# Mutating a nanobody against an EFG/EF2 domain-containing protein

The target is a translation elongation factor EFG/EF2 domain-containing protein from Actinomycetes, or possibly one domain of it: MTEPRRFPPHPIRGVHVLRVPRGNCAPYINVTLDFEPAPEGFVFEAVDGVLDDWEWPEDVPSFLNHLVAGIEEELRHEDYGVVVATRAVLRHARAHQVDSGEYSFMLGGKYAVQEALGRAFGLTRRERGLH

The starting binder is a 125-residue nanobody: QVQLVESGGGVVQPGRSLRLSCAASGSIGKIALSGWYRQAPGKQRELVASISGSGGSTNYADSVKGRFTISRDNSKNTMYLQMNSLKPEDTAVYYCYAIMYPGTGGQRFWLEIYWGQGTQVTVSS

Predicted structure:
């Protein structure tokens, strides 16, 4: 068997996911992540001060836990076939009181991984025939 | 499992000072953010002050800027709120909170928030 590729193969920095609602119920998403090689498994960190602008600190665990869950779930999607050896670093996050929540942060994580995979390997879900 | 215990509340006259303490015990993980909320009778809870996990970044409500100082002593797992020039509108129950990474060792990292029981601060003549 060929050995699966490790993700990320090199540091991938400044992965910015921005979604701004345009008058519908679409979620607001604004996160910036780095993906760095790790010895094994998955590690998540937030840089010091990334939470300073957060208007609702009591929502932080719920929102960030869903961000992490989105990242992990997307990385483990079997169609990518990568070995997860990843340190994800949250550089910046903003939330909107009405348009942000657990779901928007989960989507932010998934979209960030999709972008990072494209930068690393040129892979997208569409290119692999995923719907 | 983490417990937060506030102390240092009381009744004081306007213009006086109090220092609140928030001691953490148990399986203390890495702190991401910690701080103080307060709730006055009939009002919504308001954020008073926060301090980052490293202690390098602080944030304050406009109503307390210049009068209150948040700090943390990681060697004692204790956070402080120094409250100077107290006013009657500072009367409230003060709650500490801490947001922590509860686990390590290759497991999923989950942030958890922990709250203290609250300590009463009353500022009156």
């Amino acid at each position: 068997m060929t050995e699966p590729r490790r993700f990320p193969p090199h540091p991938i920095r400044g992965v910015h996911v921005l979604r701004v609602p345009r008058g519908n119920c679409a979620p607001y998403i604004n996160v910036t992540l780095d993906f760095e090689p790790a010895p094994e498994g998955f590690v998540f960190e937030a840089v010091d001060g990334v939470l300073d602008d957060w208007e609702w600190p009591e929502d932080v665990p719920s929102f960030l836990n869903h961000l992490v869950a989105g990242i992990e779930e997307e990385l483990r999607h079997e169609d990518y076939g990568v070995v997860v050896a990843t340190r994800a670093v949250l550089r910046h996050a903003r939330a909107h009181q009405v348009d942000s929540g657990e779901y928007s942060f989960m989507l932010g994580g998934k979209y960030a991984v999709q972008e990072a995979l494209g930068r690393a390997f040129g892979l997208t879900r569409r290119e692999r025939g995923l719907h | 499992q983490v417990q937060l215990v506030e102390s240092g509340g009381g009744v004081v006259q306007p213009g006086r000072s109090l220092r609140l303490s928030c001691a953490a015990s148990g399986s203390i993980g890495k702190i991401a953010l910690s701080g103080w909320y307060r709730q006055a009778p009939g009002k919504q809870r308001e954020l008073v002050a926060s301090i980052s996990g490293s202690g390098g970044s602080t944030n304050y409500a406009d109503s307390v800027k210049g009068r209150f100082t948040i700090s943390r002593d990681n060697s004692k797992n204790t956070m402080y709120l120094q409250m100077n020039s107290l006013k009657p509108e500072d009367t409230a129950v003060y709650y500490c909170y801490a947001i922590m990474y509860p686990g390590t060792g290759g497991q999923r990292f989950w942030l958890e928030i922990y709250w203290g029981q609250g300590t009463q601060v009353t500022v009156s003549s």

The site on the target spans a strand (F44 to A46), an acidic loop (including D48, L51 and D52) and a helical stretch (P57 to E72). Numbering runs sequentially along each chain and follows no antibody scheme. Residues belong to the binder unless marked as the target's.

All structures and outcomes here are computed, so experiments might show something different. Each candidate is built on and compared with the current lead, the best design so far.

## Candidate 1: S54N and Y101F

S54 in CDR2 hydrogen-bonds to target D48 through both backbone and side chain, while Y101 in CDR3 grazes target E45 and A46. Assume S54N and Y101F are introduced. Is binding predicted to drop?

Prediction: No, it stays about level, and the starting design remains the lead. N54 bonds to target D48 and F101 rests on target A46, but S52 and the backbone at 54 lose their bonds to that aspartate. Gains and losses may cancel.

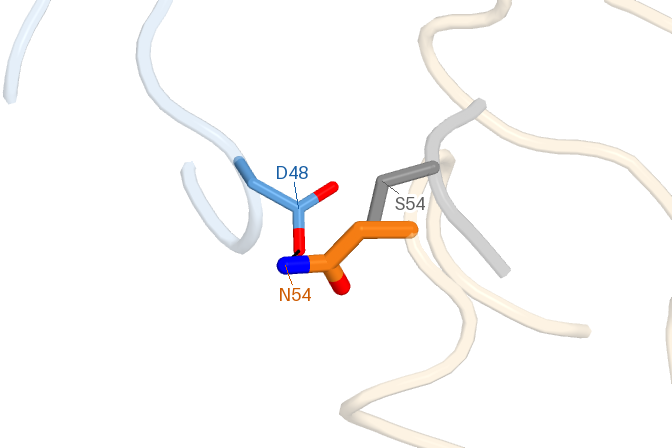
S54N beside target D48, with the old side chain gray, the new one orange and the target blue. Throughout, dashed lines are the polar contacts of just the one model drawn; only those that persist from model to model count as bonds in the text.

## Candidate 2: S52T and E112L

S52 in CDR2 hydrogen-bonds to target D48, and E112 in CDR3 hardly reaches target P61. In what direction, if any, would S52T and E112L move binding?

Prediction: Downward, so neither is kept. The binder cannot be placed reliably on the target, leaving no contacts to explain the loss.

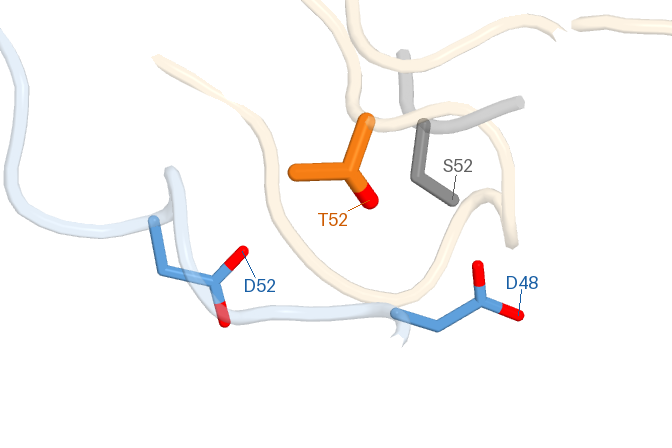
S52T with target D48 and D52.

## Candidate 3: L33F and R108L

L33 in CDR1 lies against target L51. R108 in CDR3 forms a salt bridge with target E72 but sits near the positive target R76. Should we expect L33F and R108L to leave binding intact, or change it?

Prediction: Leave it roughly intact, and the lead stands. F33 reaches target P57 as well as L51, while the salt bridge disappears, along with hydrogen bonds to target D48 and E58. Added packing may offset the polar losses.

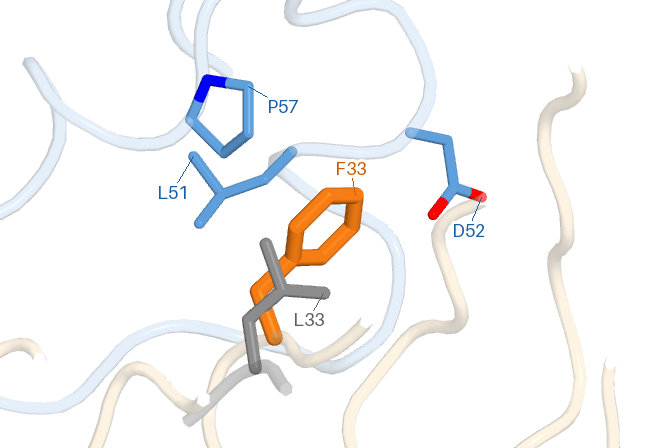
L33F with target L51, D52 and P57.

## Candidate 4: S52I

The small hydroxyl side chain of S52 bonds to target D48. Does S52I make this nanobody a weaker binder?

Prediction: Yes, weaker, and serine stays. No dependable pose emerges, but isoleucine cannot make that hydrogen bond, and its branched hydrocarbon probably suits the acidic loop poorly.

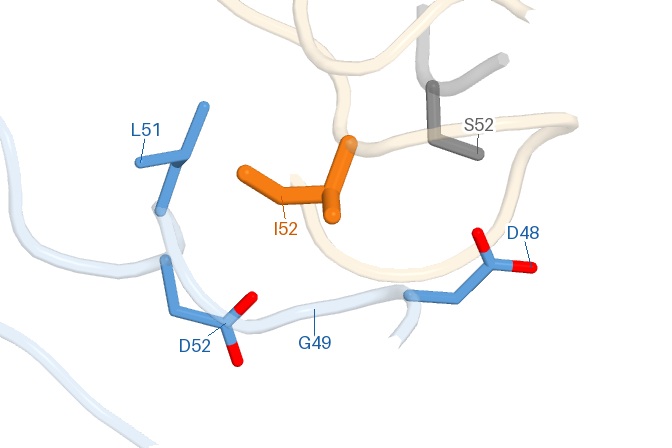
S52I with target D48, G49, L51 and D52.

## Candidate 5: L33Q and W110T

L33 contacts target L51, and W110 in CDR3 leans on target N65. Would L33Q and W110T hurt how the binder sticks?

Prediction: No, they should help, and this becomes the current lead. Q33 still lies against target L51 and now hydrogen-bonds to its backbone, while the backbone of G53 gains a bond to target D48. T110 only brushes target N65. The new bonds may explain the gain, though neither mutation is tested alone.

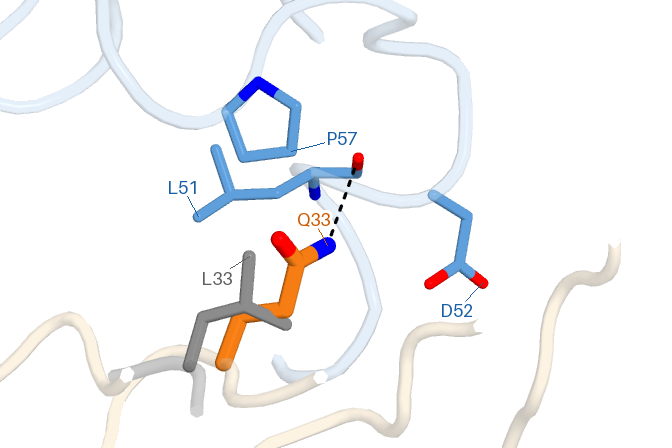
L33Q with target L51, D52 and P57.

## Candidate 6: G53A and L111F

G53 bonds through its backbone to target D48. L111 in CDR3 sits on target P61 and L64, its backbone bonded to target N65. Suppose we introduce G53A and L111F. Is binding predicted to drop?

Prediction: No, it holds about level, and the lead is unchanged. Both backbone bonds survive, and F111 spreads onto target F44, V60 and N65. However, S52 loses its bond to target D48, which may offset the broader contact.

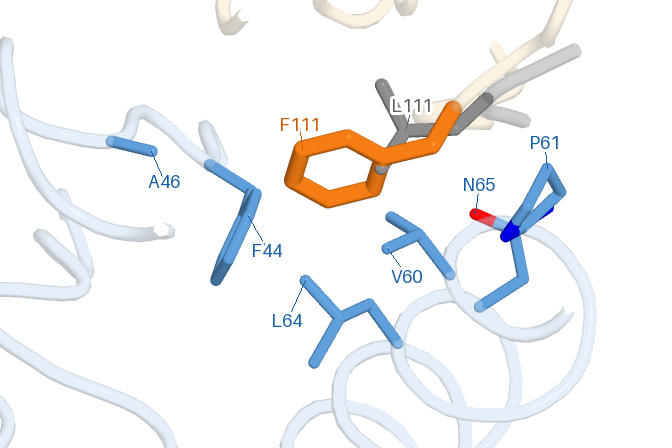
L111F with target F44, A46, V60, P61, L64 and N65.

## Candidate 7: A32L and T110W

A32 in CDR1 only skims target L51, as T110 does target N65. Which way, if any, would A32L and T110W move binding?

Prediction: Sharply upward, and both carry forward. L32 nestles against target V50 and L51, the restored W110 rests on target N65, and R108 regains its salt bridge to target E72. Leucine plausibly covers a hydrophobic patch that alanine is too short to bury, but the returning tryptophan may share the credit.

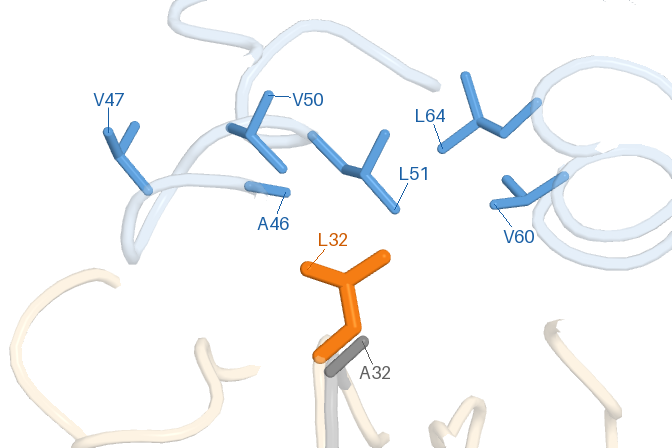
A32L with target A46, V47, V50, L51, V60 and L64.

## Candidate 8: S52N

In the current lead, S52 still hydrogen-bonds to target D48. Should we expect S52N to leave binding intact, or change it?

Prediction: Change it for the better, giving a new lead. N52 keeps the bond and also presses against target D48, while L32 extends to target A46, although Q33 and S54 lose some packing. The amide seems to fill the space better while still donating a hydrogen bond.

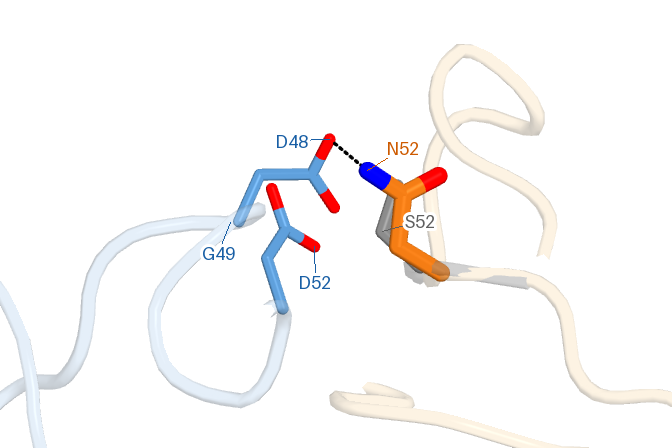
S52N with target D48, G49 and D52.

## Candidate 9: G105A

G105 in CDR3 makes no lasting contact with the target. Does G105A weaken binding?

Prediction: No, binding is essentially unchanged, and the lead stays as it is. A105 does not engage the target either, so its methyl group presumably has little to contribute.

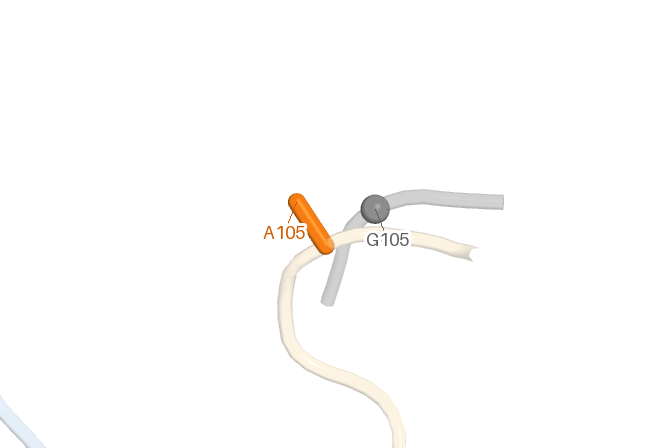
G105A, with no target residue near enough to draw.

## Candidate 10: N52T and I99F

N52 bonds to and rests against target D48, while I99 in CDR3 covers target P57 and V60. Would N52T and I99F hurt the binder's grip?

Prediction: Yes, they are expected to hurt, and both are dropped. T52 retains the contacts with target D48, and F99 adds target P61. Yet L32 and Y101 lose their hold on target A46. The larger ring or the branched threonine may shift the binder away from the strand.

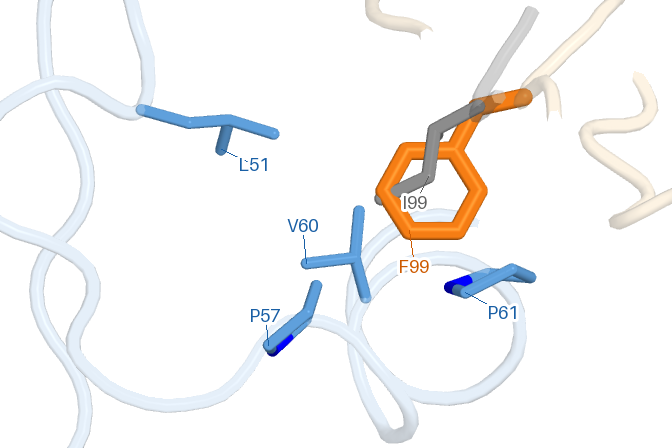
I99F with target L51, P57, V60 and P61.

## Candidate 11: Q33F

Q33 now makes only glancing contact with target L51 and P57. Assume Q33F is introduced. Is binding predicted to drop?

Prediction: Yes, steeply, so glutamine stays. F33 meets target L51, but L32 loses target A46 and V50, and N52 loses its bond to target D48. Phenylalanine appears tolerable in candidate 3, where position 32 is alanine, so the ring may be crowding an interface that now includes L32.

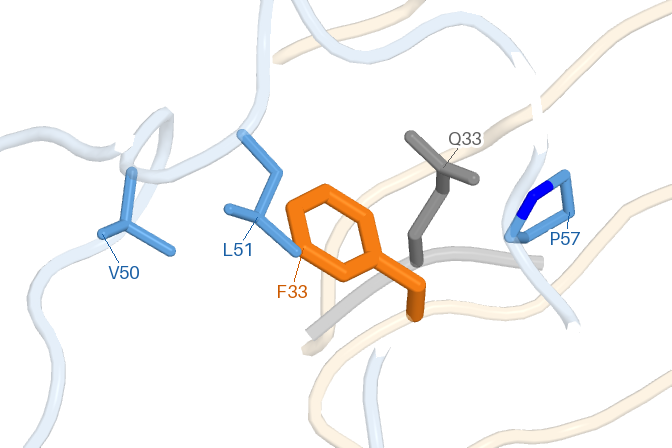
Q33F with target V50, L51 and P57.

## Candidate 12: G105A and I113M

G105 has no stable partner on the target, and I113 in CDR3 contacts target P57 and P61. In what direction, if any, would G105A and I113M move binding?

Prediction: Upward, and both join the current lead. A105 remains unengaged, while M113 lies along target P57 and E58. Since G105A alone makes little difference on the same background, methionine is the likely cause, perhaps because its flexible chain fits the start of the helix better.

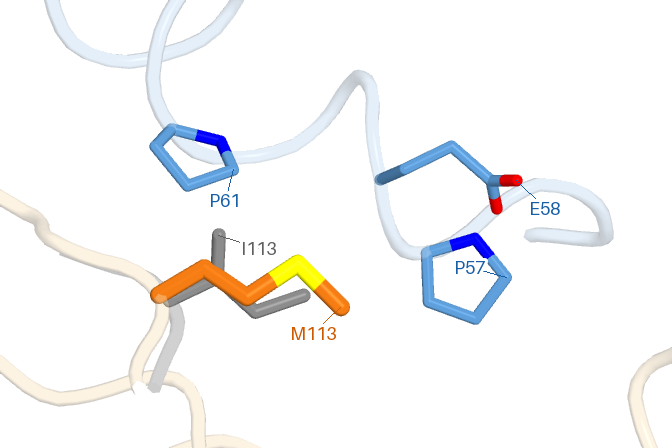
I113M with target P57, E58 and P61.

## Candidate 13: N52Y and M113F

N52 hydrogen-bonds to target D48, and M113 rests on target P57 and E58. Should we expect N52Y and M113F to preserve binding, or change it?

Prediction: Change it, much for the worse, and the lead stands. Y52 touches target D48 and G49 without the hydrogen bond, while F113 keeps methionine's partners. L32 loses target A46 and V50, and framework residue Y37 loses its packing against target E58. Either ring may be too bulky for a close fit.

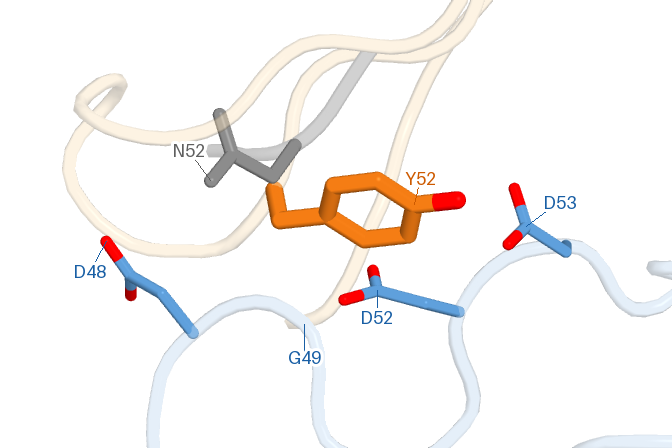
N52Y with target D48, G49, D52 and D53.

## Candidate 14: L111D

L111 covers target P61 and L64 and bonds through its backbone to target N65. Does L111D make this a weaker binder?

Prediction: Yes, weaker, so leucine stays. D111 scarcely meets target P61 and N65, and L32 loses target A46 and V50. A short, charged side chain is probably a poor match for this nonpolar face of the helix.

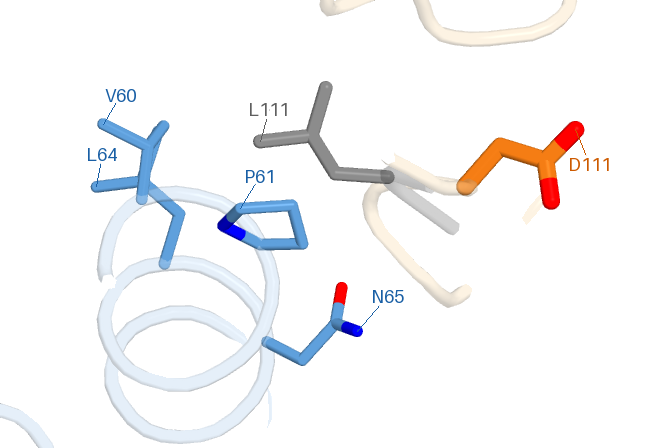
L111D with target V60, P61, L64 and N65.

## Candidate 15: K30F and N52D

K30 in CDR1 has no persistent target contact, whereas N52 bonds to target D48. Would K30F and N52D hurt how the binder sticks?

Prediction: Yes, they should hurt, and neither is kept. F30 finds no partner. The binder's D52 bonds to the backbone of target G49 but brings a negative charge close to target D48, which loses its bonds to the G53 and S54 backbones. Repulsion is a plausible cause, though K30F may contribute.

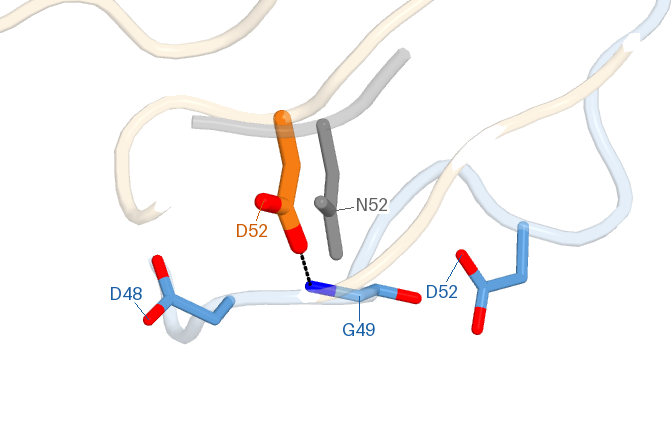
N52D with target D48, G49 and D52.

## Candidate 16: N59K and F109I

N59 in CDR2 now just grazes target D52, while F109 in CDR3 sits against target F44 and V68. Suppose we make N59K and F109I. Is binding predicted to drop?

Prediction: Yes, it drops, and the lead is retained. K59 bonds to the backbone of target D52 and W54, but I109 makes no consistent contact. Losing the aromatic packing may cost more than the new bonds return.

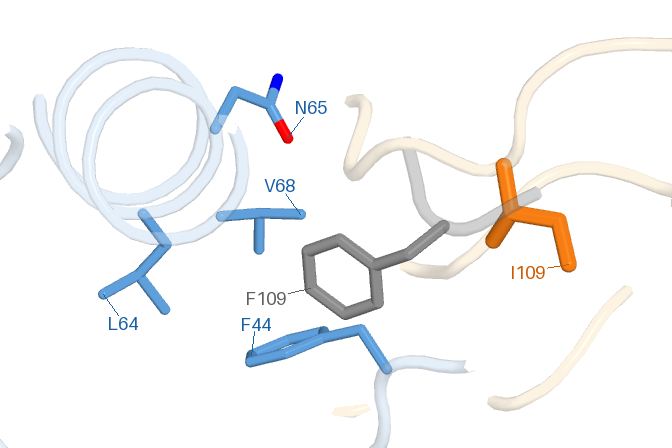
F109I with target F44, L64, N65 and V68.

## Candidate 17: Q33I and Y101K

Q33 lightly touches target L51 and P57, and Y101 hydrogen-bonds to the backbone of target A46. Which way, if any, would Q33I and Y101K move binding?

Prediction: Downward, so both are set aside. I33 only brushes target L51, and K101 leaves the strand unengaged. L32, G53 and M113 also lose contacts with target A46, D48 and P57, respectively. Either the missing tyrosine bond or the branching at 33 could loosen the fit.

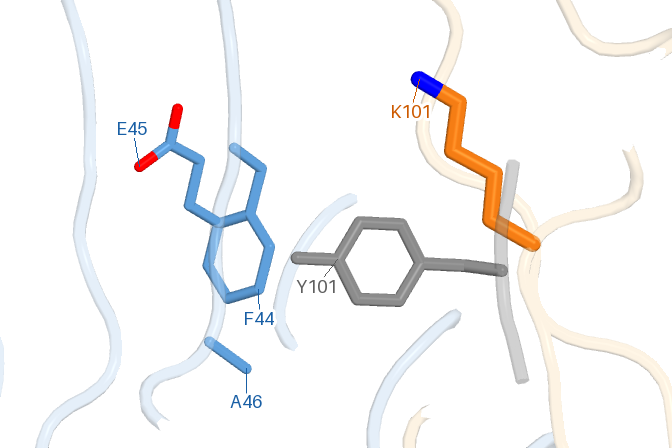
Y101K with target F44, E45 and A46.

## The resulting design: A32L, L33Q, S52N, G105A and I113M

Candidate 12 is the best overall, with a confidently modelled interface and far better predicted binding than the start.

Its sequence is: QVQLVESGGGVVQPGRSLRLSCAASGSIGKILQSGWYRQAPGKQRELVASINGSGGSTNYADSVKGRFTISRDNSKNTMYLQMNSLKPEDTAVYYCYAIMYPGTAGQRFWLEMYWGQGTQVTVSS

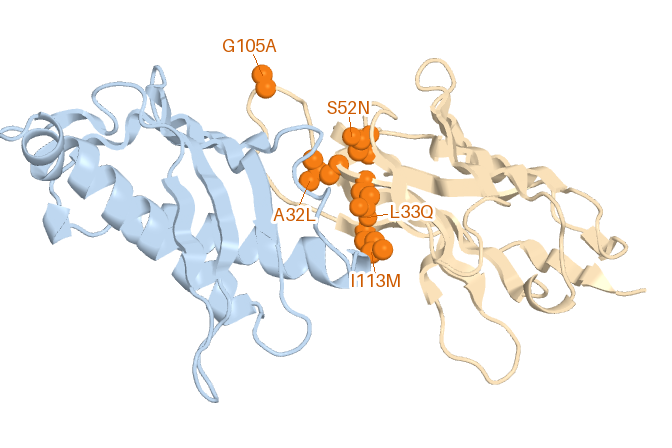
The whole final complex, with the target pale blue, the binder pale orange and side chains that differ from the start as orange spheres.

## What this target wants from a binder

At the target's loop, the predictions favor hydrophobic packing beside hydrogen-bond donors. L32 covers target A46, V50 and L51, while N52, G53 and S54 bond to target D48, and S57 to target D52. Position 52 does best with a compact, neutral amide. Glutamine is favored at 33 despite its light contact.

Along the helix, they favor mostly nonpolar side chains. Y37, L47, Y97, I99 and a flexible M113 gather around target P57, with Y37 also bonding to target E58. L111 covers target P61 and L64, and W110 meets target N65. Aromatic residues reach the strand, with F109 bridging target F44 and V68 and Y101 bonding to the backbone of target A46.

The clearest things to avoid are isoleucine at 52, aspartate at 111 and phenylalanine at 33 alongside L32. Paired mutations also cast doubt on threonine, tyrosine or aspartate at 52, and on removing the rings at 101 and 109. Many of the candidates predicted to bind less well pull L32 away from target A46, so a new contact is best judged together with what it disturbs elsewhere.